# A nanobody against a Leptospiraceae PqqD family protein

A phenylalanine on a β-strand of the target sits at the centre of this site, with the binder's CDR2 and CDR3 loops gathered around it. The target is a PqqD family protein from a Leptospiraceae bacterium, and the binder is a 125-residue nanobody. All structures and binding effects described here are computed predictions, not measurements.

Target sequence: MNQVMQNKAITPETIFKAGQDVSWREVDGQVVCMHLDNGEYFTLNGAAGVVWRSVLDGKNIHETAEQLKETYGIEAERAATDAQNFVRDLLESGLIEPAA

Starting nanobody: QVQLQESGGGLVQAGGSLRLSCAASGRTDSIYVMGWFRQAPGKEREFVATINLRSGFAYYTDSVKGRFTISRDNAKNTVYLQMNSLKPDDTAVYYCAASDSRGFRLRNPDDYDYWGQGTQVTVSS

Numbering runs sequentially along each chain and follows no antibody scheme. The central phenylalanine is the target's F42. Its strand, from G39 to L44, pairs with the binder's backbone at A58 and Y60. Beside it lie helical stretches of the target carrying A47 and A48, and F86, D89, L90, E92 and S93.

Each mutant is built on, and compared with, the best design so far, called the reference. Swaps always name binder residues.

## CDR2 between strand and helix

S55E/G56Y/Y59F alters CDR2 where S55 makes a backbone hydrogen bond to the target's A48 and leans on F86, G56 bonds to the backbone of N45, and Y59 lies against E40 and F42. Set against the starting design, its predicted binding is far inferior. No reliable pose emerges. Larger side chains may crowd the close backbone approach, but the swaps cannot be judged separately.

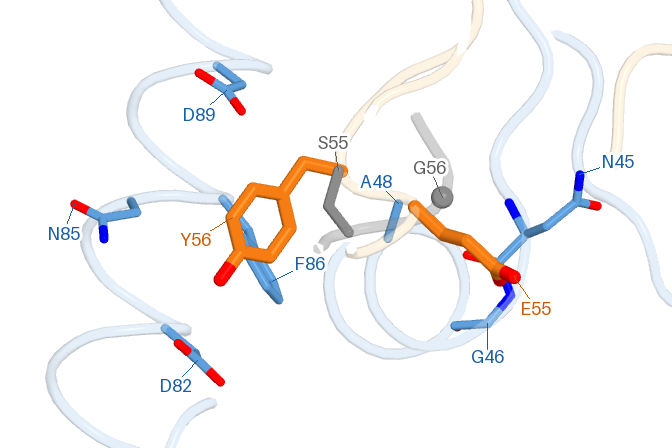
S55E and G56Y overlaid on the earlier pose near the target's N45, A48 and F86, with old side chains gray, new ones orange and target residues blue. These views use one predicted model apiece and draw its polar contacts as dashes; the text follows the consensus of the predictions, so the two can differ.

Y59N replaces only the tyrosine that covers the target's E40 and F42. It likely makes the nanobody a much looser binder. The model cannot place it with confidence, plausibly because asparagine is too short and polar to stand in for a ring against F42.

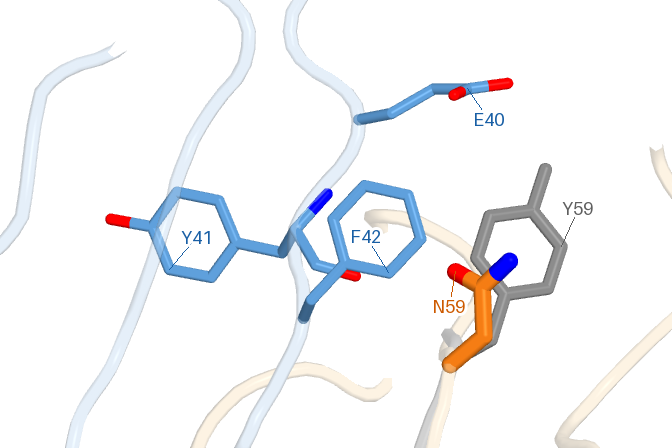
Y59N beside the target's E40, Y41 and F42.

F57L changes a residue that touches the target's F42, L44, D89, S93 and L95. With this swap, the modelled association improves greatly. L57 keeps F42 and L44 and reaches L90, while the binder's R102 gains contact with R88 and salt bridges to D89 and E92. Leucine probably fits the hydrophobic groove between strand and helix better than a rigid ring, letting CDR3 settle too. This mutant becomes the reference.

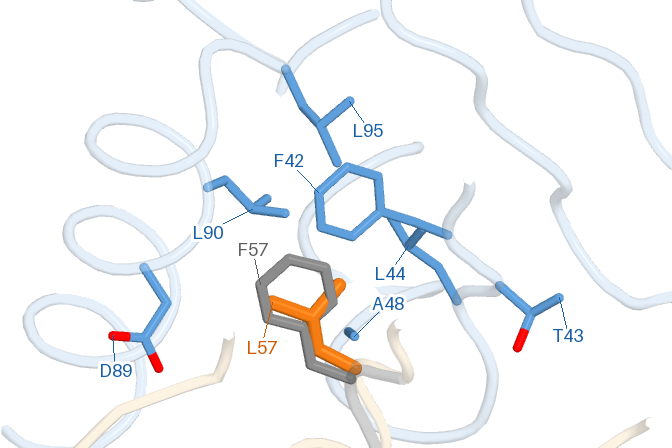
F57L among the target's F42, L44, L90 and L95.

R54T shortens an arginine that rests on the target's F86. The short version: likely worse binding. T54 still touches F86, but the binder's R102 loses R88 and its salt bridge to E92. The local contacts do not explain that distant effect.

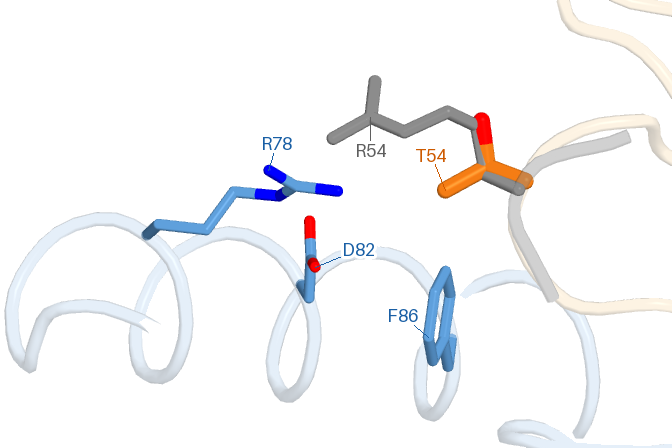
R54T near the target's R78, D82 and F86.

L57N puts an amide in place of the leucine that meets the target's F42, L44 and L90. In silico, it should lower affinity sharply. No dependable complex is found. As the side chains are similar in size, the likely cost is burying a polar group in a greasy groove.

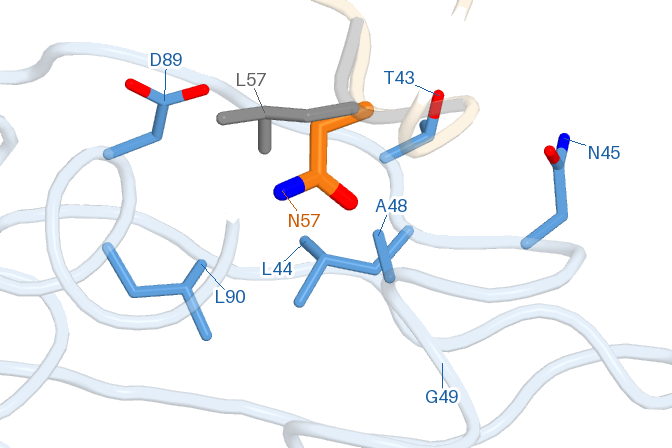
L57N overlaid on the earlier pose, near the target's L44, D89 and L90.

## CDR3 and the helix end

R102I removes an arginine that forms salt bridges with the target's D89 and E92 and lies against the like-charged R88. Compared with the reference, its predicted binding is far weaker. I102 makes no lasting contact, and the binder's F104 lets go of E92 and S93. The charge pairing appears to hold this part of CDR3 against the helix.

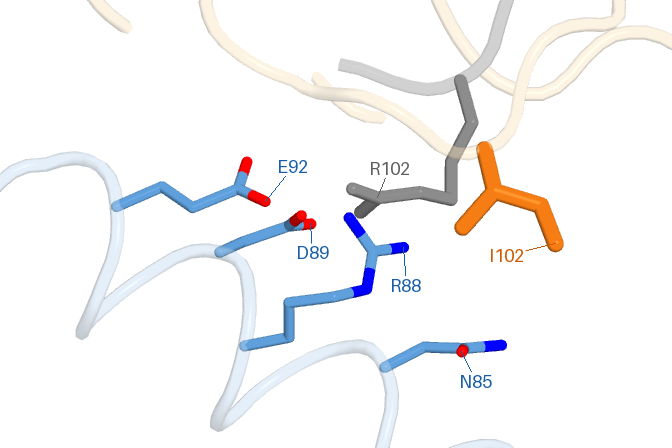
R102I facing the target's R88, D89 and E92.

F104P replaces a ring that touches the target's F42, D89, E92 and S93. It likely yields a tighter binder. P104 keeps only E92 and S93, and the binder's R107 gains a salt bridge to E40. Proline may stiffen the loop in a shape that presents its arginines well. The reference now carries F57L/F104P.

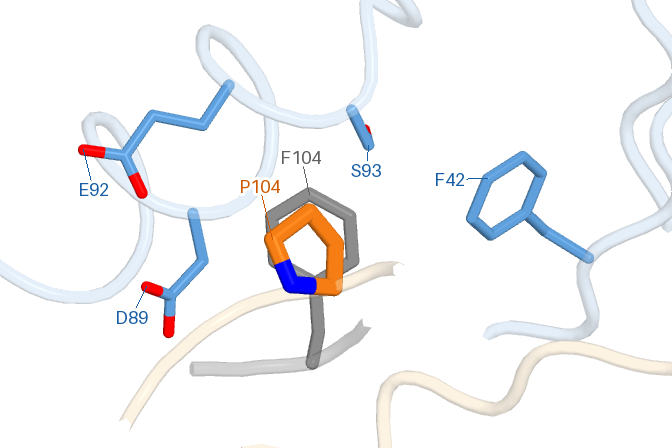
F104P near the target's F42, D89, E92 and S93.

## Both loops around the F86 face

S55I/G56N/R105G spans both loops. S55 sits against the target's A48 and F86, and G56 grazes T43 to N45 and A48. R105 pairs with E40 and hydrogen-bonds to H35 and the backbone of E92 and S93. With these swaps, the predicted association deteriorates badly, and no trustworthy pose remains. Losing the arginine's network or crowding CDR2 could each be responsible.

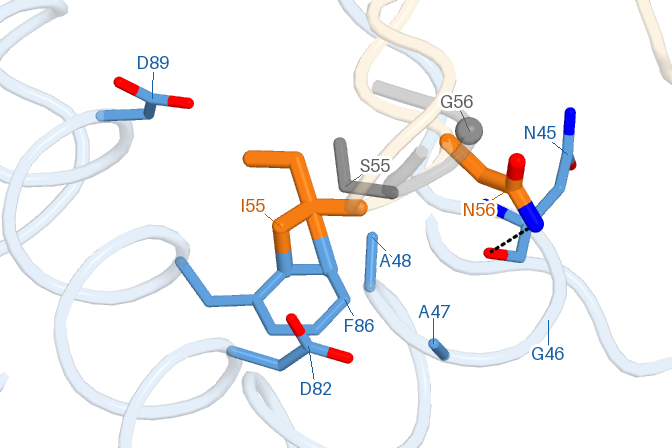
S55I and G56N near the target's N45, A48 and F86.

V33A/R54E/S55N combines a CDR1 position that has no stable target contact with two in CDR2. R54 touches the target's F86 and pairs with D82, close to the like-charged R78, while S55 meets A48 and F86. In brief: likely better binding. A33 stays out of contact, and E54 keeps F86. N55 retains the serine's contacts, adds A47 and hydrogen-bonds to D89. That bond and relief of repulsion from R78 are plausible reasons, though no swap can be credited alone. All three join the reference.

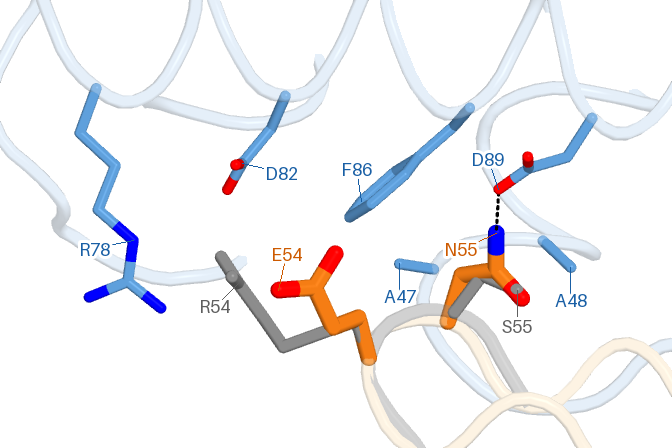
S55N and R54E near the target's A47, A48, R78, F86 and D89.

N55W enlarges the asparagine that nestles against the target's A47, A48 and F86 and bonds to D89. Computed affinity falls steeply. W55 keeps the hydrogen bonds and reaches N85, and the binder's L57 picks up F86. However, its N52 and L57 lose D89, and its E54 loses F86. The indole seems to displace its neighbours.

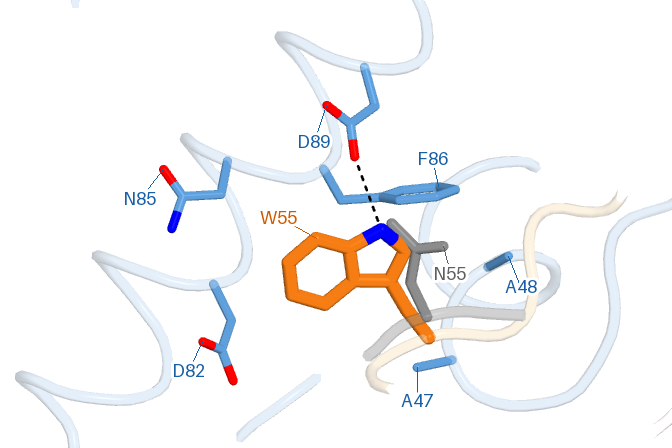
N55W beside the target's A47, N85, F86 and D89.

## The strand edge and its flanking loops

Y59I replaces a tyrosine that now hydrogen-bonds to the target's E40 as well as covering E40 and F42. Against the reference, its modelled binding is much poorer. I59 touches only F42, and the binder's Y60 loses F42 and its side-chain bond to T43. New contacts on the helix, including one from the binder's Y32 to D89, do not compensate, and its E54 ends up near that same acid. Hydrophobicity alone appears insufficient at 59.

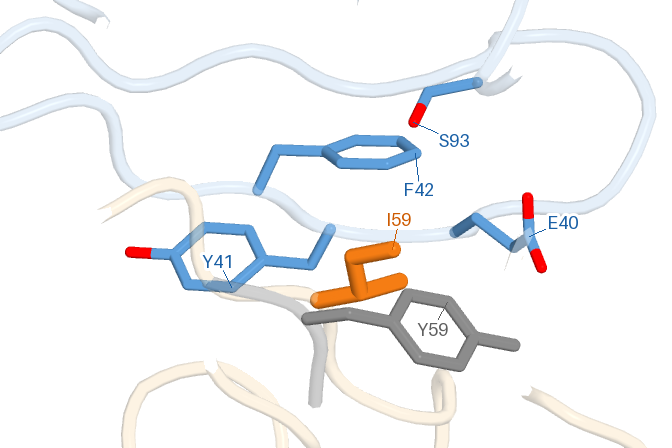
Y59I near the target's E40, Y41 and F42.

E54Y/N55S/P104F changes E54 on the target's F86, N55 at A47, A48, F86 and D89, and P104 on E92 and S93. It likely makes a far looser binder. Y54 and F104 keep those partners. S55 loses the D89 bond, although backbone bonds appear from S55 to A47 and from the binder's G56 to N45. This mutant cannot show which swap matters.

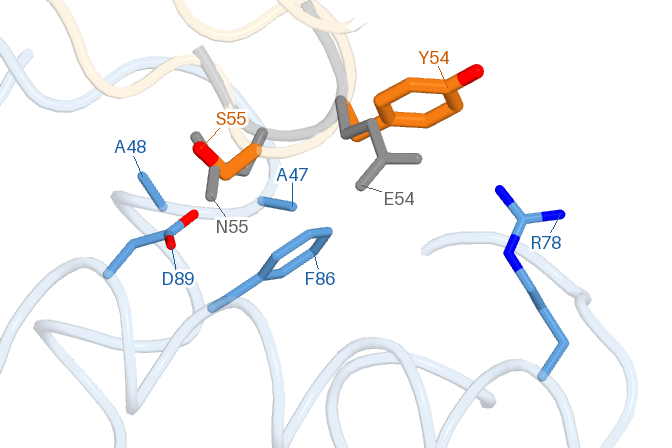
N55S and E54Y near the target's A47, A48, F86 and D89.

P104F alone restores the original ring in place of the proline lying on the target's E92 and S93. The predicted association again deteriorates strongly. F104 regains F42, but the binder's R105 loses its bond to the E92 backbone. This supports the idea that loop shape counts for more than added contact, and this swap could account for the previous result.

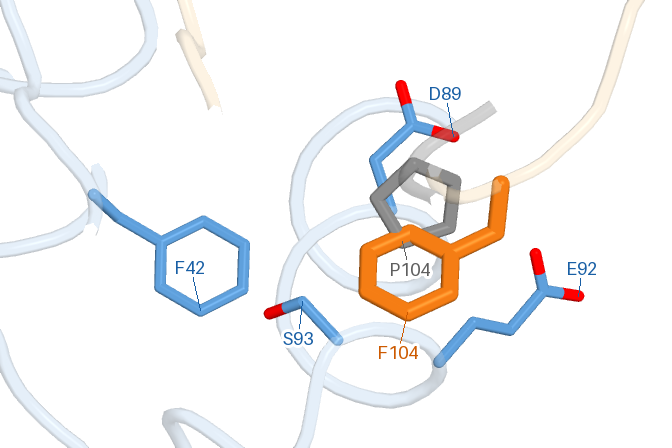
P104F near the target's F42, E92 and S93.

R105Y exchanges the arginine that links the target's E40 to the backbone of E92 and S93. The short version: likely much worse binding. The complex has no convincing pose. Tyrosine cannot form the salt bridge and offers fewer hydrogen-bond donors, which probably breaks the link between strand and helix end.

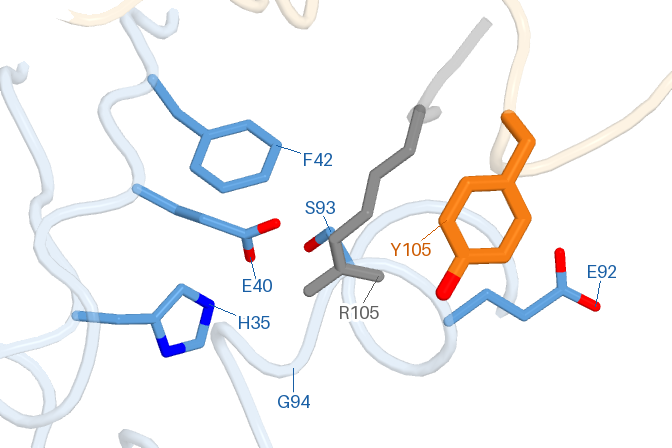
R105Y overlaid on the earlier pose, near the target's H35, E40, E92 and S93.

N55G/Y59V/R105Y replaces N55, which bonds to the target's D89, together with Y59 and R105, which both bond to E40. In silico, it should greatly reduce affinity. G55 keeps just the A48 backbone bond, V59 just F42, and Y105 just S93. The binder's L57 also leaves L90, and its K65 releases G39. Added backbone bonds to N45 and N85 evidently cannot offset these losses, which fit the single swaps at 59 and 105.

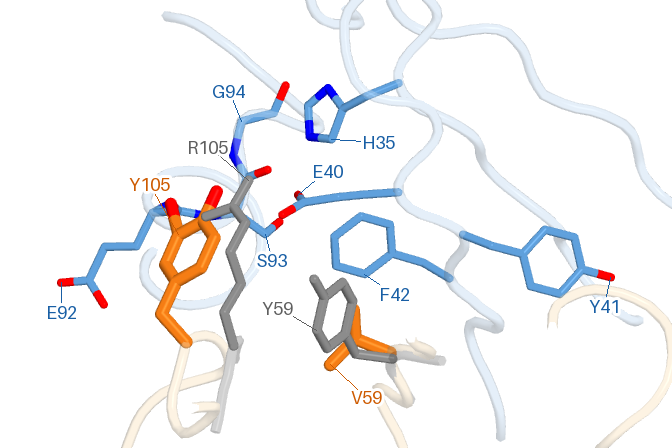
R105Y and Y59V near the target's E40, F42 and S93.

G56R/Y59F/G103S changes a glycine skimming the target's T43 to N45 and A48, the tyrosine on E40 and F42, and a glycine that brushes E92. Set against the reference, its predicted binding is far inferior. The pose shifts: R56 finds no stable partner, F59 trades E40 for S93, and S103 still only brushes E92. The binder's Y60 loses F42 and its K65 loses G39. Either the missing hydroxyl or the bulk at 56 may be at fault.

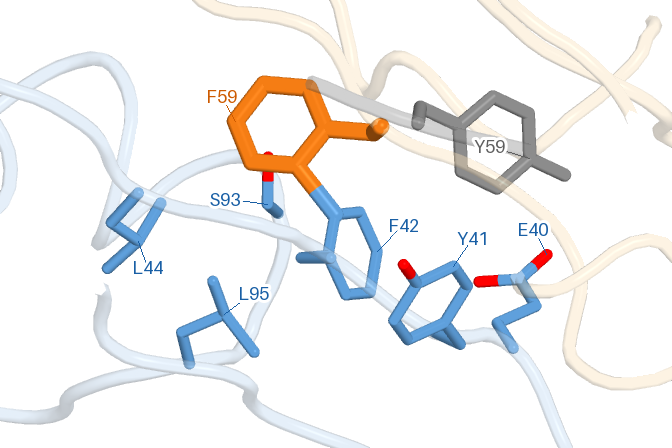
Y59F near the target's E40, F42 and S93.

## Loop turns and the groove

E54F/N55Y/A58S alters E54 on the target's F86, N55 between A48 and D89, and A58, whose backbone pairs with T43. It likely loosens binding considerably. F54 loses steady contact, while Y55 and S58 preserve the hydrogen bonds. The binder's G56 gains a bond to N45, but its N52 loses D89 and its L57 loses D89 and L90. The resemblance to N55W suggests crowding at 55, without isolating it.

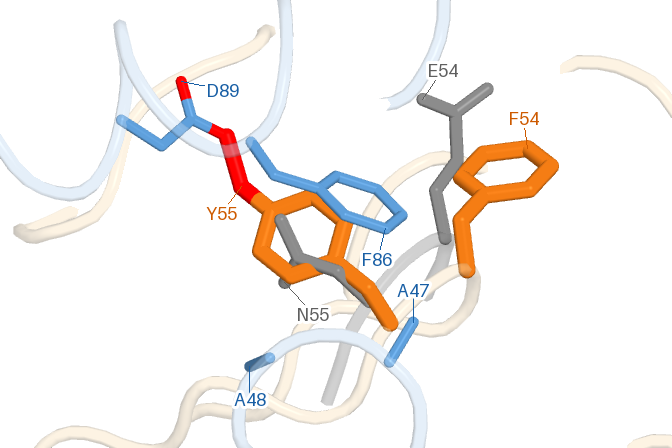
N55Y and E54F near the target's A48, F86 and D89.

G103A adds a methyl to the glycine that brushes the target's E92. With it, the predicted association seems to hold. A103 has no persistent contact, and the salt bridge from the binder's R107 to E40 disappears, which suggests that this bridge is dispensable. The reference keeps its glycine.

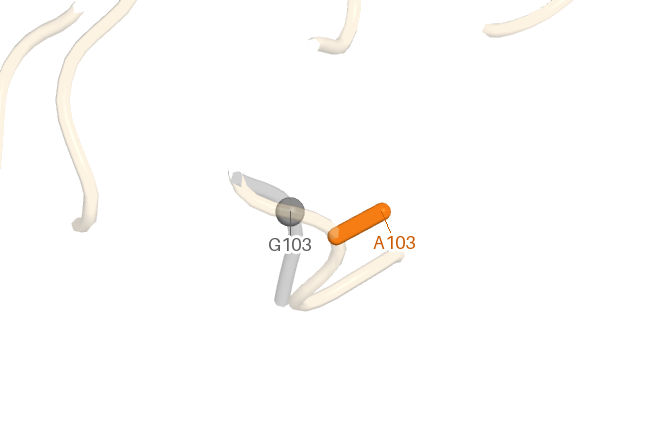
G103A, with no target residue close enough to be drawn.

L57P replaces the leucine seated among the target's F42, L44, D89 and L90. In brief: likely far worse binding. The model finds no credible pose. Proline probably underfills the groove and distorts the backbone next to the strand pairing.

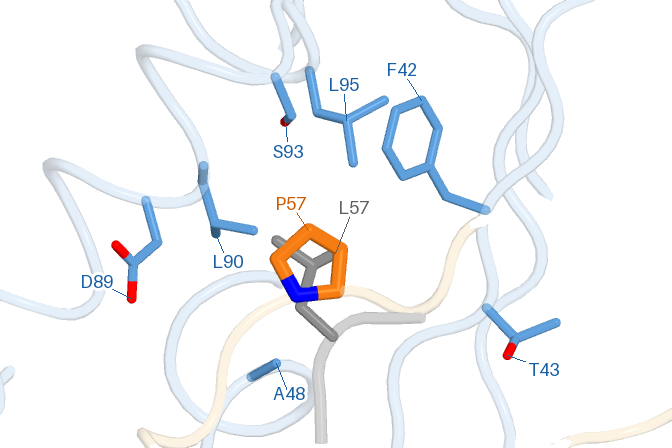
L57P overlaid on the earlier pose, near the target's F42, D89 and L90.

## The resulting interface

The best design is V33A/R54E/S55N/F57L/F104P. It is predicted to bind far better than the starting nanobody, with a confidently modelled interface.

Final sequence: QVQLQESGGGLVQAGGSLRLSCAASGRTDSIYAMGWFRQAPGKEREFVATINLENGLAYYTDSVKGRFTISRDNAKNTVYLQMNSLKPDDTAVYYCAASDSRGPRLRNPDDYDYWGQGTQVTVSS

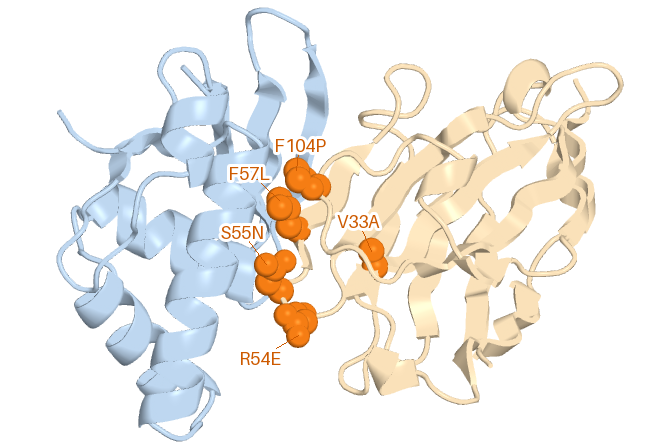
The final complex, with the target pale blue, the binder pale orange and side chains that differ from the start as orange spheres.

Along the target's strand, the predictions favor keeping the backbone pairing through binder positions 58 and 60, with a tyrosine at 59 to cover F42 and bond to E40. The groove formed by F42, L44 and L90 prefers leucine at 57 over an aromatic ring, an amide or proline.

The target's acidic residues call for arginines at binder position 102, facing D89, and at 105, joining E40 to the helix end. Between them, proline at 104 does better than phenylalanine, and 103 tolerates alanine. A compact polar residue at 55 suits the space beside A48, F86 and D89, although asparagine's benefit is seen only together with A33 and E54.

The predictions argue against large rings at 55, loss of either key arginine, and replacement of Y59. Glycine is the cautious choice at 56, where larger residues appear only in combinations that fare poorly.